The target is a bacterial SCP2 domain-containing protein.

Target sequence: MAEVKVKEGEELNGLGVILKETMDKNLQDPGKYRAVEKLNASVVIRETSSRVAVTLHFRRGEIEIQNDAIERPTAYQEAGFENLAYISSGQLSPTWALLTGKMRVRGNLLTLLKISRIMVLKG

Starting nanobody, numbered sequentially along its chain: EVQLVESGGGLVQPGGSLRLSCAASGFTFRLYILAWYRQAPGKGRELVAGILDEENTAYADSVKGRFTISRDNAKNTLYLQMNSLRPEDTAVYYCAATALGRDVTGGVFDYWGQGTLVTVSS

Backbone model:
């Protein structure tokens, strides 16, 4: 079964723990796994208030998570804690959040849309 | 020159249906994020629905289950199917567009149509 691997020697921050748990659950769905399986990208996810961040590395079937933001990721997503929680629980559509300014994005938007399938518990 | 032209507005009774169209020209349609906004008299403009692609749509809570946004990339046209219309849906409806892949920091659309009036009244 697919799972997100933690970068060697790291103990994930709280944002990383939540994201890994959500993604590991979703990756048990073959359709969601296939949505990201061929992706080769790096994605930074940051909480606005605390500035806590993680980086996801998609390496064609392998997914790794590490603490902190890297420079020049393929895509960048930032939102406040409440909006990240609402998105993760399925209470707030990522598309709606983007369109209404509850989430800021930079870089490759299509990459973010692909990974949204594994970052939301609902649907 | 970029142009967005709405049509399909009109007067309809409560419970009725309308389909709005937005004809687009002057840009590569399939590469754009599209949305419908509305503005009731004396109110601010509000987002009604948005579409990134056929699998990524979103709706205001007030219209969920009643309105459907869609796009036809072959015809360069955005649609809004509005069913079960209510008096509070009365507004000028605008289509809006912004390029896919730009930094998107909330609600900023580059291009806007002139609007089409929808009146829901007995």
């Amino acid at each position: 079964m697919a799972e997100v691997k933690v970068k060697e020697g790291e103990e994930l921050n709280g944002l990383g723990v939540i994201l890994k748990e959500t993604m590991d659950k979703n990756l048990q769905d073959p359709g969601k796994y296939r949505a990201v399986e061929k992706l080769n990208a790096s994605v930074v996810i940051r909480e606005t208030s605390s500035r806590v961040a993680v980086t996801l590395h998609f390496r064609r079937g392998e997914i790794e998570i590490q603490n902190d933001a890297i420079e020049r990721p393929t895509a960048y997503q930032e939102a406040g804690f409440e909006n990240l929680a609402y998105i993760s629980s399925g209470q707030l559509s990522p598309t709606w959040a983007l369109l209404t300014g509850k989430m800021r994005v930079r870089g490759n938007l299509l990459t973010l849309l692909k990974i949204s399938r594994i970052m939301v518990l609902k649907g | 020159e970029v142009q967005l032209v709405e049509s399909g507005g009109g007067l309809v009774q409560p419970g009725g249906s309308l389909r709005l169209s937005c004809a687009a020209s002057g840009f590569t349609f399939r590469l754009y994020i599209l949305a419908w906004y509305r503005q009731a008299p004396g109110k601010g403009r509000e987002l009604v629905a948005g579409i990134l692609d056929e699998e990524n749509t979103a709706y205001a809570d007030s219209v969920k289950g009643r309105f459907t946004i869609s796009r036809d990339n072959a015809k360069n046209t955005l649609y809004l199917q509005m069913n079960s219309l209510r008096p509070e849906d009365t507004a000028v409806y605008y289509c809006a567009a912004t390029a896919l892949g730009r930094d998107v920091t909330g609600g900023v659309f580059d291009y806007w149509g002139q609007g089409t009036l929808v009146t829901v009244s007995s």

All structures and binding outcomes here are computed predictions, not measurements.

Problem: The first mutant has aspartate in place of the binder's Phe109, a CDR3 residue that grazes target Leu99. Is binding tighter, looser or the same?

Solution: About the same, by prediction. Aspartate finds no lasting contact, suggesting that the ring contributes little at this stage. The starting nanobody remains the working design.

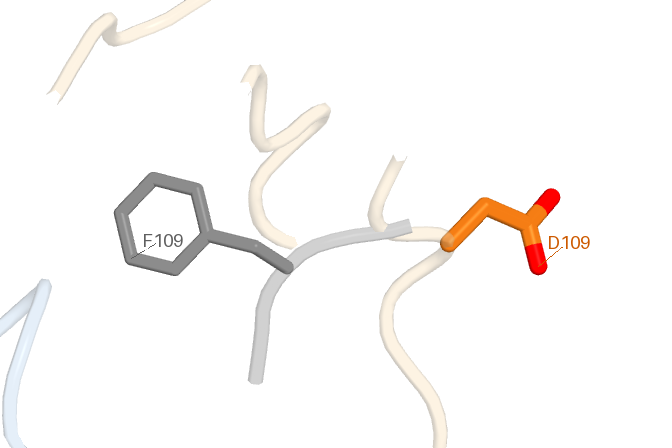
Aspartate in place of Phe109, with no target residue near enough to draw; close-ups show old side chains gray, new ones orange and target residues blue. The close-ups each come from a single predicted structure, whose polar contacts are dashed; the text counts only contacts that most of the models share.

Problem: Take tyrosine in place of Ile33, which rests against target Leu109, and glutamate in place of Asp103, which skims target Val105, Arg106 and Gly107. Is the pair beneficial, detrimental or neutral?

Solution: Detrimental to predicted binding, so it is dropped. Tyr33 reaches target Leu99 and Leu109, while Glu103 brushes only Gly107. A bulky, polar-tipped ring may fit poorly between leucines, though either mutation could be responsible.

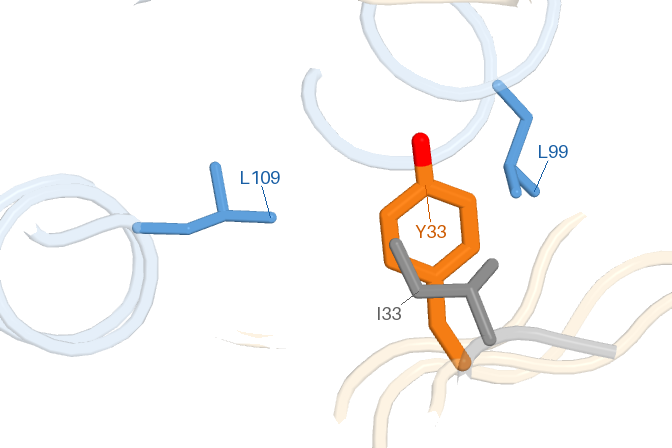
Tyrosine in place of Ile33, with target Leu99 and Leu109.

Problem: Consider leucine in place of Ile33, beside target Leu109, and isoleucine in place of Leu52, which meets target Thr95, Leu98 and Leu113. Is this favourable or unfavourable?

Solution: Neither; it looks neutral in the model, and the working design stands. Leu33 switches to target Leu99, and Ile52 loses target Leu98. Similar hydrophobic side chains seem able to trade contacts here.

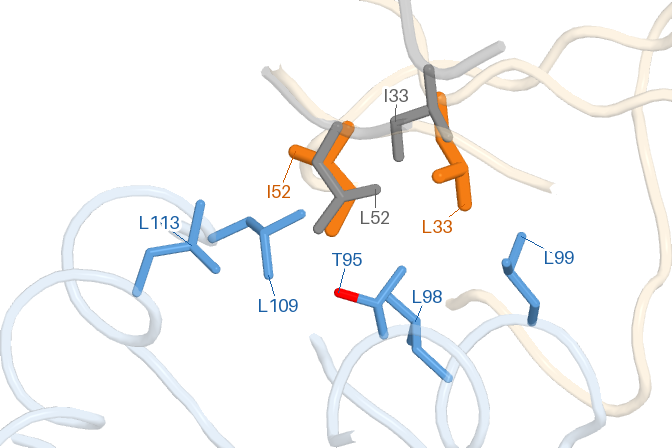
Isoleucine in place of Leu52 and leucine in place of Ile33, with target Thr95, Leu98, Leu99, Leu109 and Leu113.

Problem: Binder Asn56 lies against target Leu113, while binder Val104 contacts target Leu98 and shares a backbone hydrogen bond with Val105. How would tryptophan in place of Asn56 and aspartate in place of Val104 change the interaction?

Solution: They are predicted to strengthen it, and both enter the working design. Trp56 spans target Leu113 and Arg117, whereas Asp104 only grazes target Val105. The broad ring may help, or a polar residue may suit the target's Arg104 and Arg106 better than valine does; the effects cannot be separated.

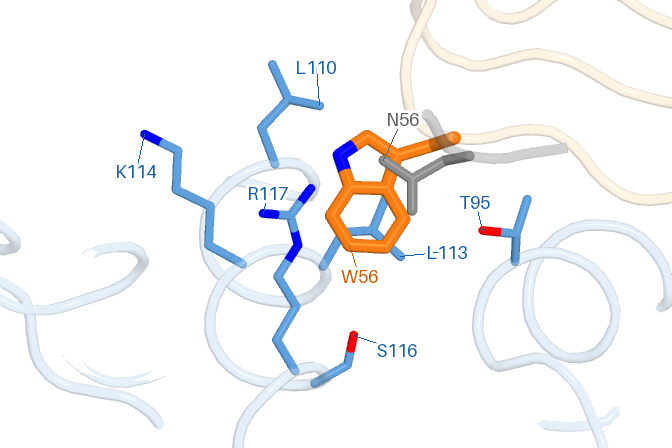
Tryptophan in place of Asn56, with target residues including Leu113 and Arg117.

Problem: Now put arginine in place of Ala58, which nestles against target Thr95 and Trp96, and alanine in place of Gly106, which lightly touches target Leu98, Gly101 and Met103. Tighter, looser or the same?

Solution: Far looser, as computed, so neither is kept. The model cannot place this mutant reliably, leaving its contacts unknown. Crowding at one or both small residues is plausible.

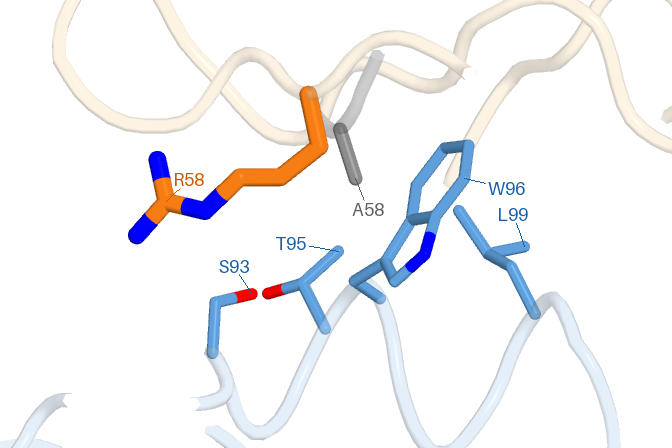
Arginine in place of Ala58, with target Ser93, Thr95, Trp96 and Leu99.

Problem: Try leucine in place of Ala58, against target Thr95 and Trp96, with tyrosine in place of Asp104, just touching target Val105. Which label fits: beneficial, detrimental or neutral?

Solution: Strongly detrimental in the prediction, and the pair is discarded. Again no dependable pose emerges. Both mutants that enlarge Ala58 fare badly, suggesting little room against the target helix, although neither changes it alone.

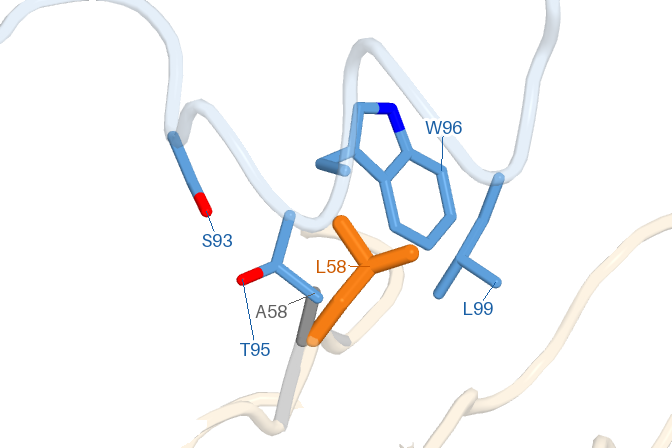
Leucine in place of Ala58, overlaid on the earlier pose, with target Ser93, Thr95, Trp96 and Leu99.

Problem: Binder Trp56 covers target Leu113 and Arg117, and binder Gly101 skims target Gly107 and Leu109. Is arginine in place of Trp56, with phenylalanine in place of Gly101, favourable or unfavourable?

Solution: Unfavourable for modelled binding, so the working design stays. Arg56 keeps only target Leu113. Phe101 lies on target Gly107 and Asn108, and its neighbours gain two backbone hydrogen bonds, but the binder loses packing and a hydrogen bond at target Leu98. Those losses, or repulsion between Arg56 and target Arg117, may outweigh the gains.

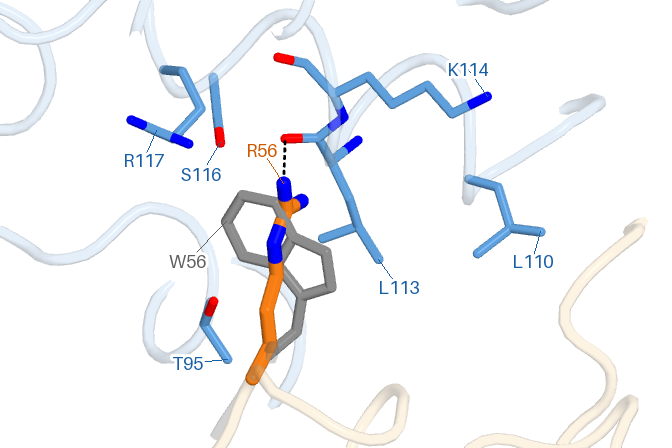
Arginine in place of Trp56, with target residues including Leu113, Lys114 and Arg117.

Problem: Binder Asp53 grazes target Leu110, and binder Asp103 leans on target Arg106. How would glycine in place of Asp53 and arginine in place of Asp103 change the interaction?

Solution: Hardly at all, the model suggests, and neither is retained. Gly53 has no stable contact, and Arg103 merely brushes target Val105 and Arg106. Neither aspartate appears essential.

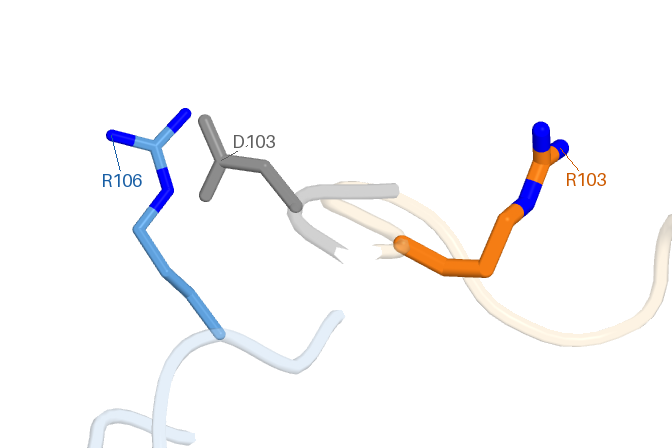
Arginine in place of Asp103, with target Arg106.

Problem: What is your verdict on alanine in place of the binder's Gly101, which skims target Gly107 and Leu109: tighter, looser or the same?

Solution: Predicted binding is about the same, so glycine stays. Ala101 just reaches target Gly107; a methyl group probably buries too little surface to matter.

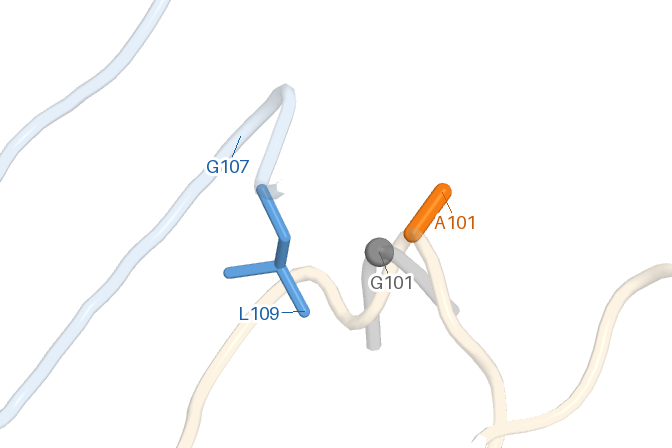
Alanine in place of Gly101, with target Gly107 and Leu109.

Problem: In CDR3, Thr105 makes only glancing contact with target Val105. Is phenylalanine in place of Thr105 beneficial, detrimental or neutral?

Solution: Beneficial, by prediction, and it joins the working design. Phe105 presses against target Leu98 and Val105 and forms a backbone hydrogen bond with the latter, although binder Gly107 loses its bond to target Leu98. The ring likely covers a hydrophobic patch and steadies the loop against the target strand.

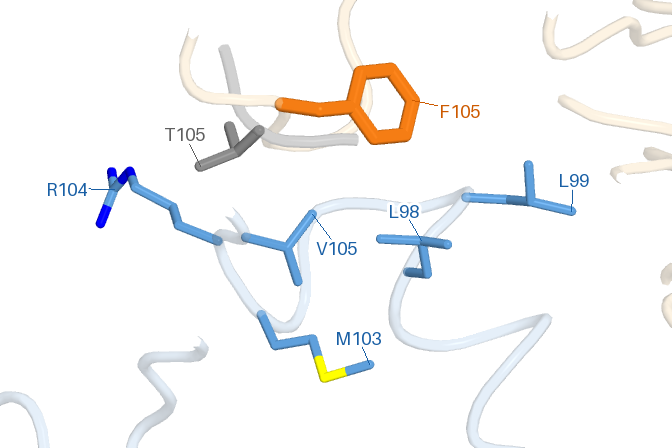
Phenylalanine in place of Thr105, with target residues including Leu98 and Val105.

Problem: Take leucine in place of Asp104, now resting on target Arg106, and leucine in place of Phe109, which grazes target Leu99. Favourable or unfavourable?

Solution: Very unfavourable in the model, so both are dropped. Leu104 makes only faint contacts. Binder Phe105 shifts onto target Arg104, losing its packing with Leu98 and its hydrogen bond to Val105. Disturbing that anchor may explain the decline, whichever mutation causes it.

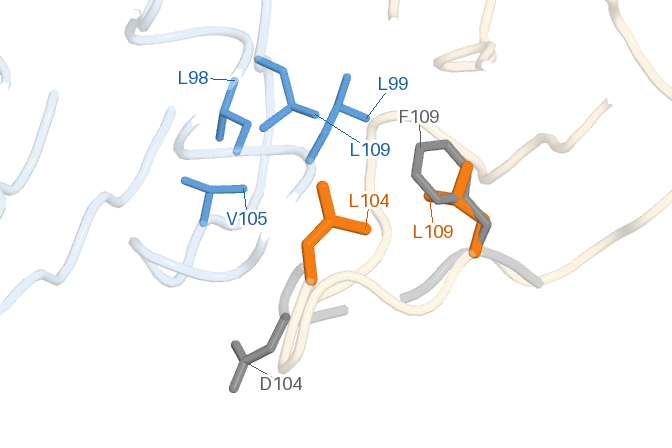
Leucine in place of both Asp104 and Phe109, with target Leu98, Leu99, Val105 and Leu109.

Problem: Binder Tyr59 and Phe109 lightly touch target Trp96 and Leu99, respectively. How would phenylalanine in place of Tyr59 and tyrosine in place of Phe109 change the interaction?

Solution: Little change is expected, and the working design stands. Phe59 still skims target Trp96, while Tyr109 hydrogen-bonds to the backbone of target Leu99. That bond may only repay the cost of removing water from the hydroxyl.

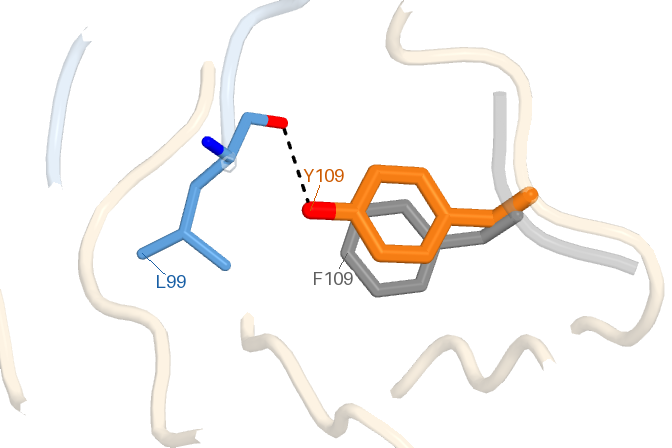
Tyrosine in place of Phe109, with target Leu99.

Problem: This mutant carries only tyrosine in place of Asp104, which contacts target Arg106. Is binding tighter, looser or the same?

Solution: About the same, as computed, so aspartate stays. Tyr104 meets target Tyr76, Arg104 and Arg106, while binder Trp56 loses target Arg117, perhaps an even trade. This tolerance points to Leu58 as the earlier pair's trouble, though the binder has since gained Phe105.

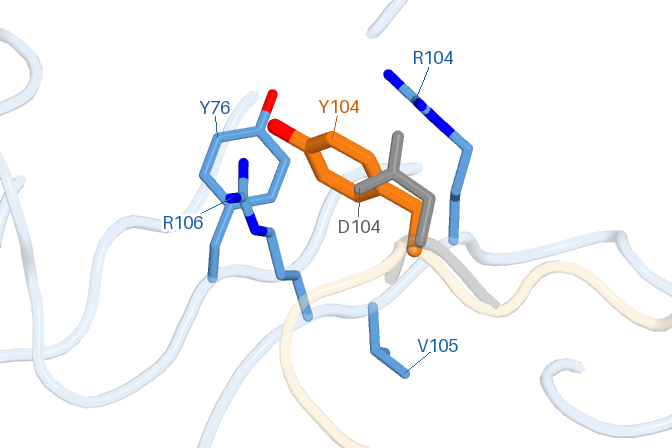
Tyrosine in place of Asp104, with target Tyr76, Arg104, Val105 and Arg106.

Problem: Consider alanine in place of Thr57, which brushes target Thr95, and glutamate in place of Asp104, against target Arg106. Beneficial, detrimental or neutral?

Solution: Neutral in the prediction, and neither is carried forward. Ala57 retains the light contact, and Glu104 forms a salt bridge with target Arg104. Either acid seems to suit this pair of arginines.

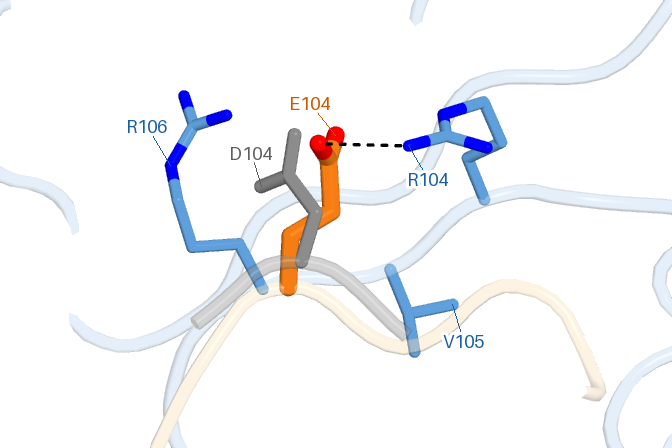
Glutamate in place of Asp104, with target Arg104, Val105 and Arg106.

Problem: Is valine in place of Tyr59, a CDR2 residue at the edge of target Trp96, favourable or unfavourable?

Solution: Neither; modelled binding holds steady, and tyrosine stays. Val59 touches target Trp96 just as lightly, so the ring appears dispensable.

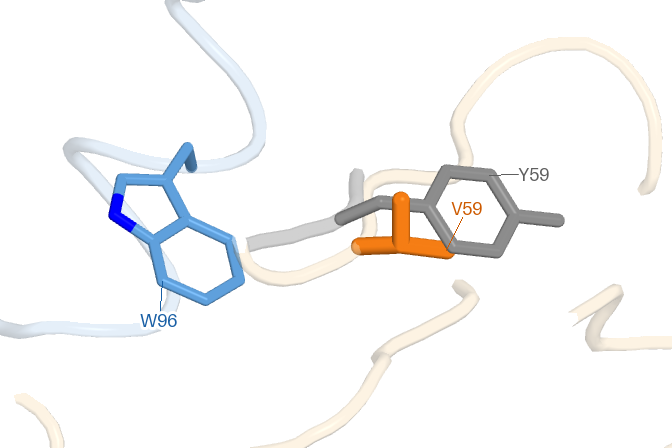
Valine in place of Tyr59, with target Trp96.

Problem: Binder Trp56 now contacts target Leu113, Lys114 and Arg117, and binder Gly101 grazes target Gly107. How would asparagine in place of Trp56 and tyrosine in place of Gly101 change the interaction?

Solution: They are predicted to strengthen it, and both are kept. Asn56 retains only target Leu113, while Tyr101 lies across target Gly107 and Asn108. Binder Leu100 gains a backbone hydrogen bond with target Leu109, and binder Phe109 settles against target Leu99. The new ring plausibly braces CDR3. Phe101 makes similar contacts in the mutant with Arg56, hinting that arginine is the liability there, though neither ring is tested alone.

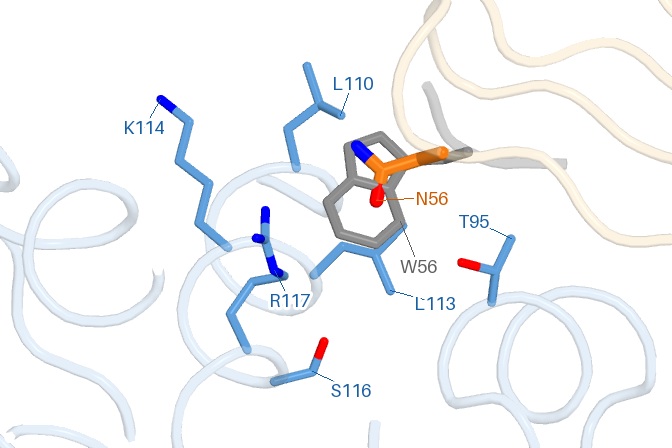
Asparagine in place of Trp56, with target residues including Leu113, Lys114 and Arg117.

This last mutant is the best overall, with far better predicted binding than the start. It differs from the start by tyrosine in place of Gly101, aspartate in place of Val104 and phenylalanine in place of Thr105.

Final sequence: EVQLVESGGGLVQPGGSLRLSCAASGFTFRLYILAWYRQAPGKGRELVAGILDEENTAYADSVKGRFTISRDNAKNTLYLQMNSLRPEDTAVYYCAATALYRDDFGGVFDYWGQGTLVTVSS

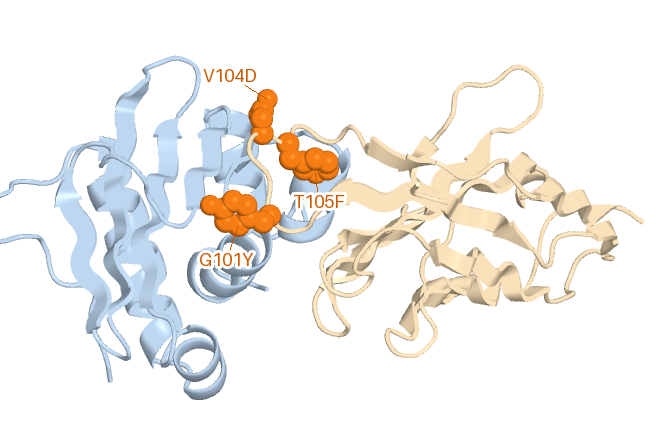
The whole final complex, with the target pale blue, the binder pale orange and side chains that differ from the start as orange spheres.

The predictions favour a binder that covers the target's hydrophobic helices and pairs its CDR3 backbone with the target's. Binder Leu47, Ala58 and Ala60 gather around target Trp96, Leu52 meets target Leu99, Leu110 and Leu113, and Phe109 also covers target Leu99. Binder Leu100, Arg102 and Phe105 make backbone hydrogen bonds with target Leu109, Gly107 and Val105, respectively.

Among the binder's side chains, the clearest preference is for phenylalanine at 105, against target Leu98 and Val105. Paired mutations also suggest an aromatic ring at 101, a small residue at 58 and medium-sized hydrophobic residues at 33 and 52. Position 104 accepts either acid or tyrosine, with the final aspartate forming a salt bridge to target Arg104, and position 56 accommodates asparagine or tryptophan. The predictions disfavour bulk at 58, arginine at 56, tyrosine at 33 and leucines at 104 and 109 together, although each of these warnings comes from mutants carrying two mutations.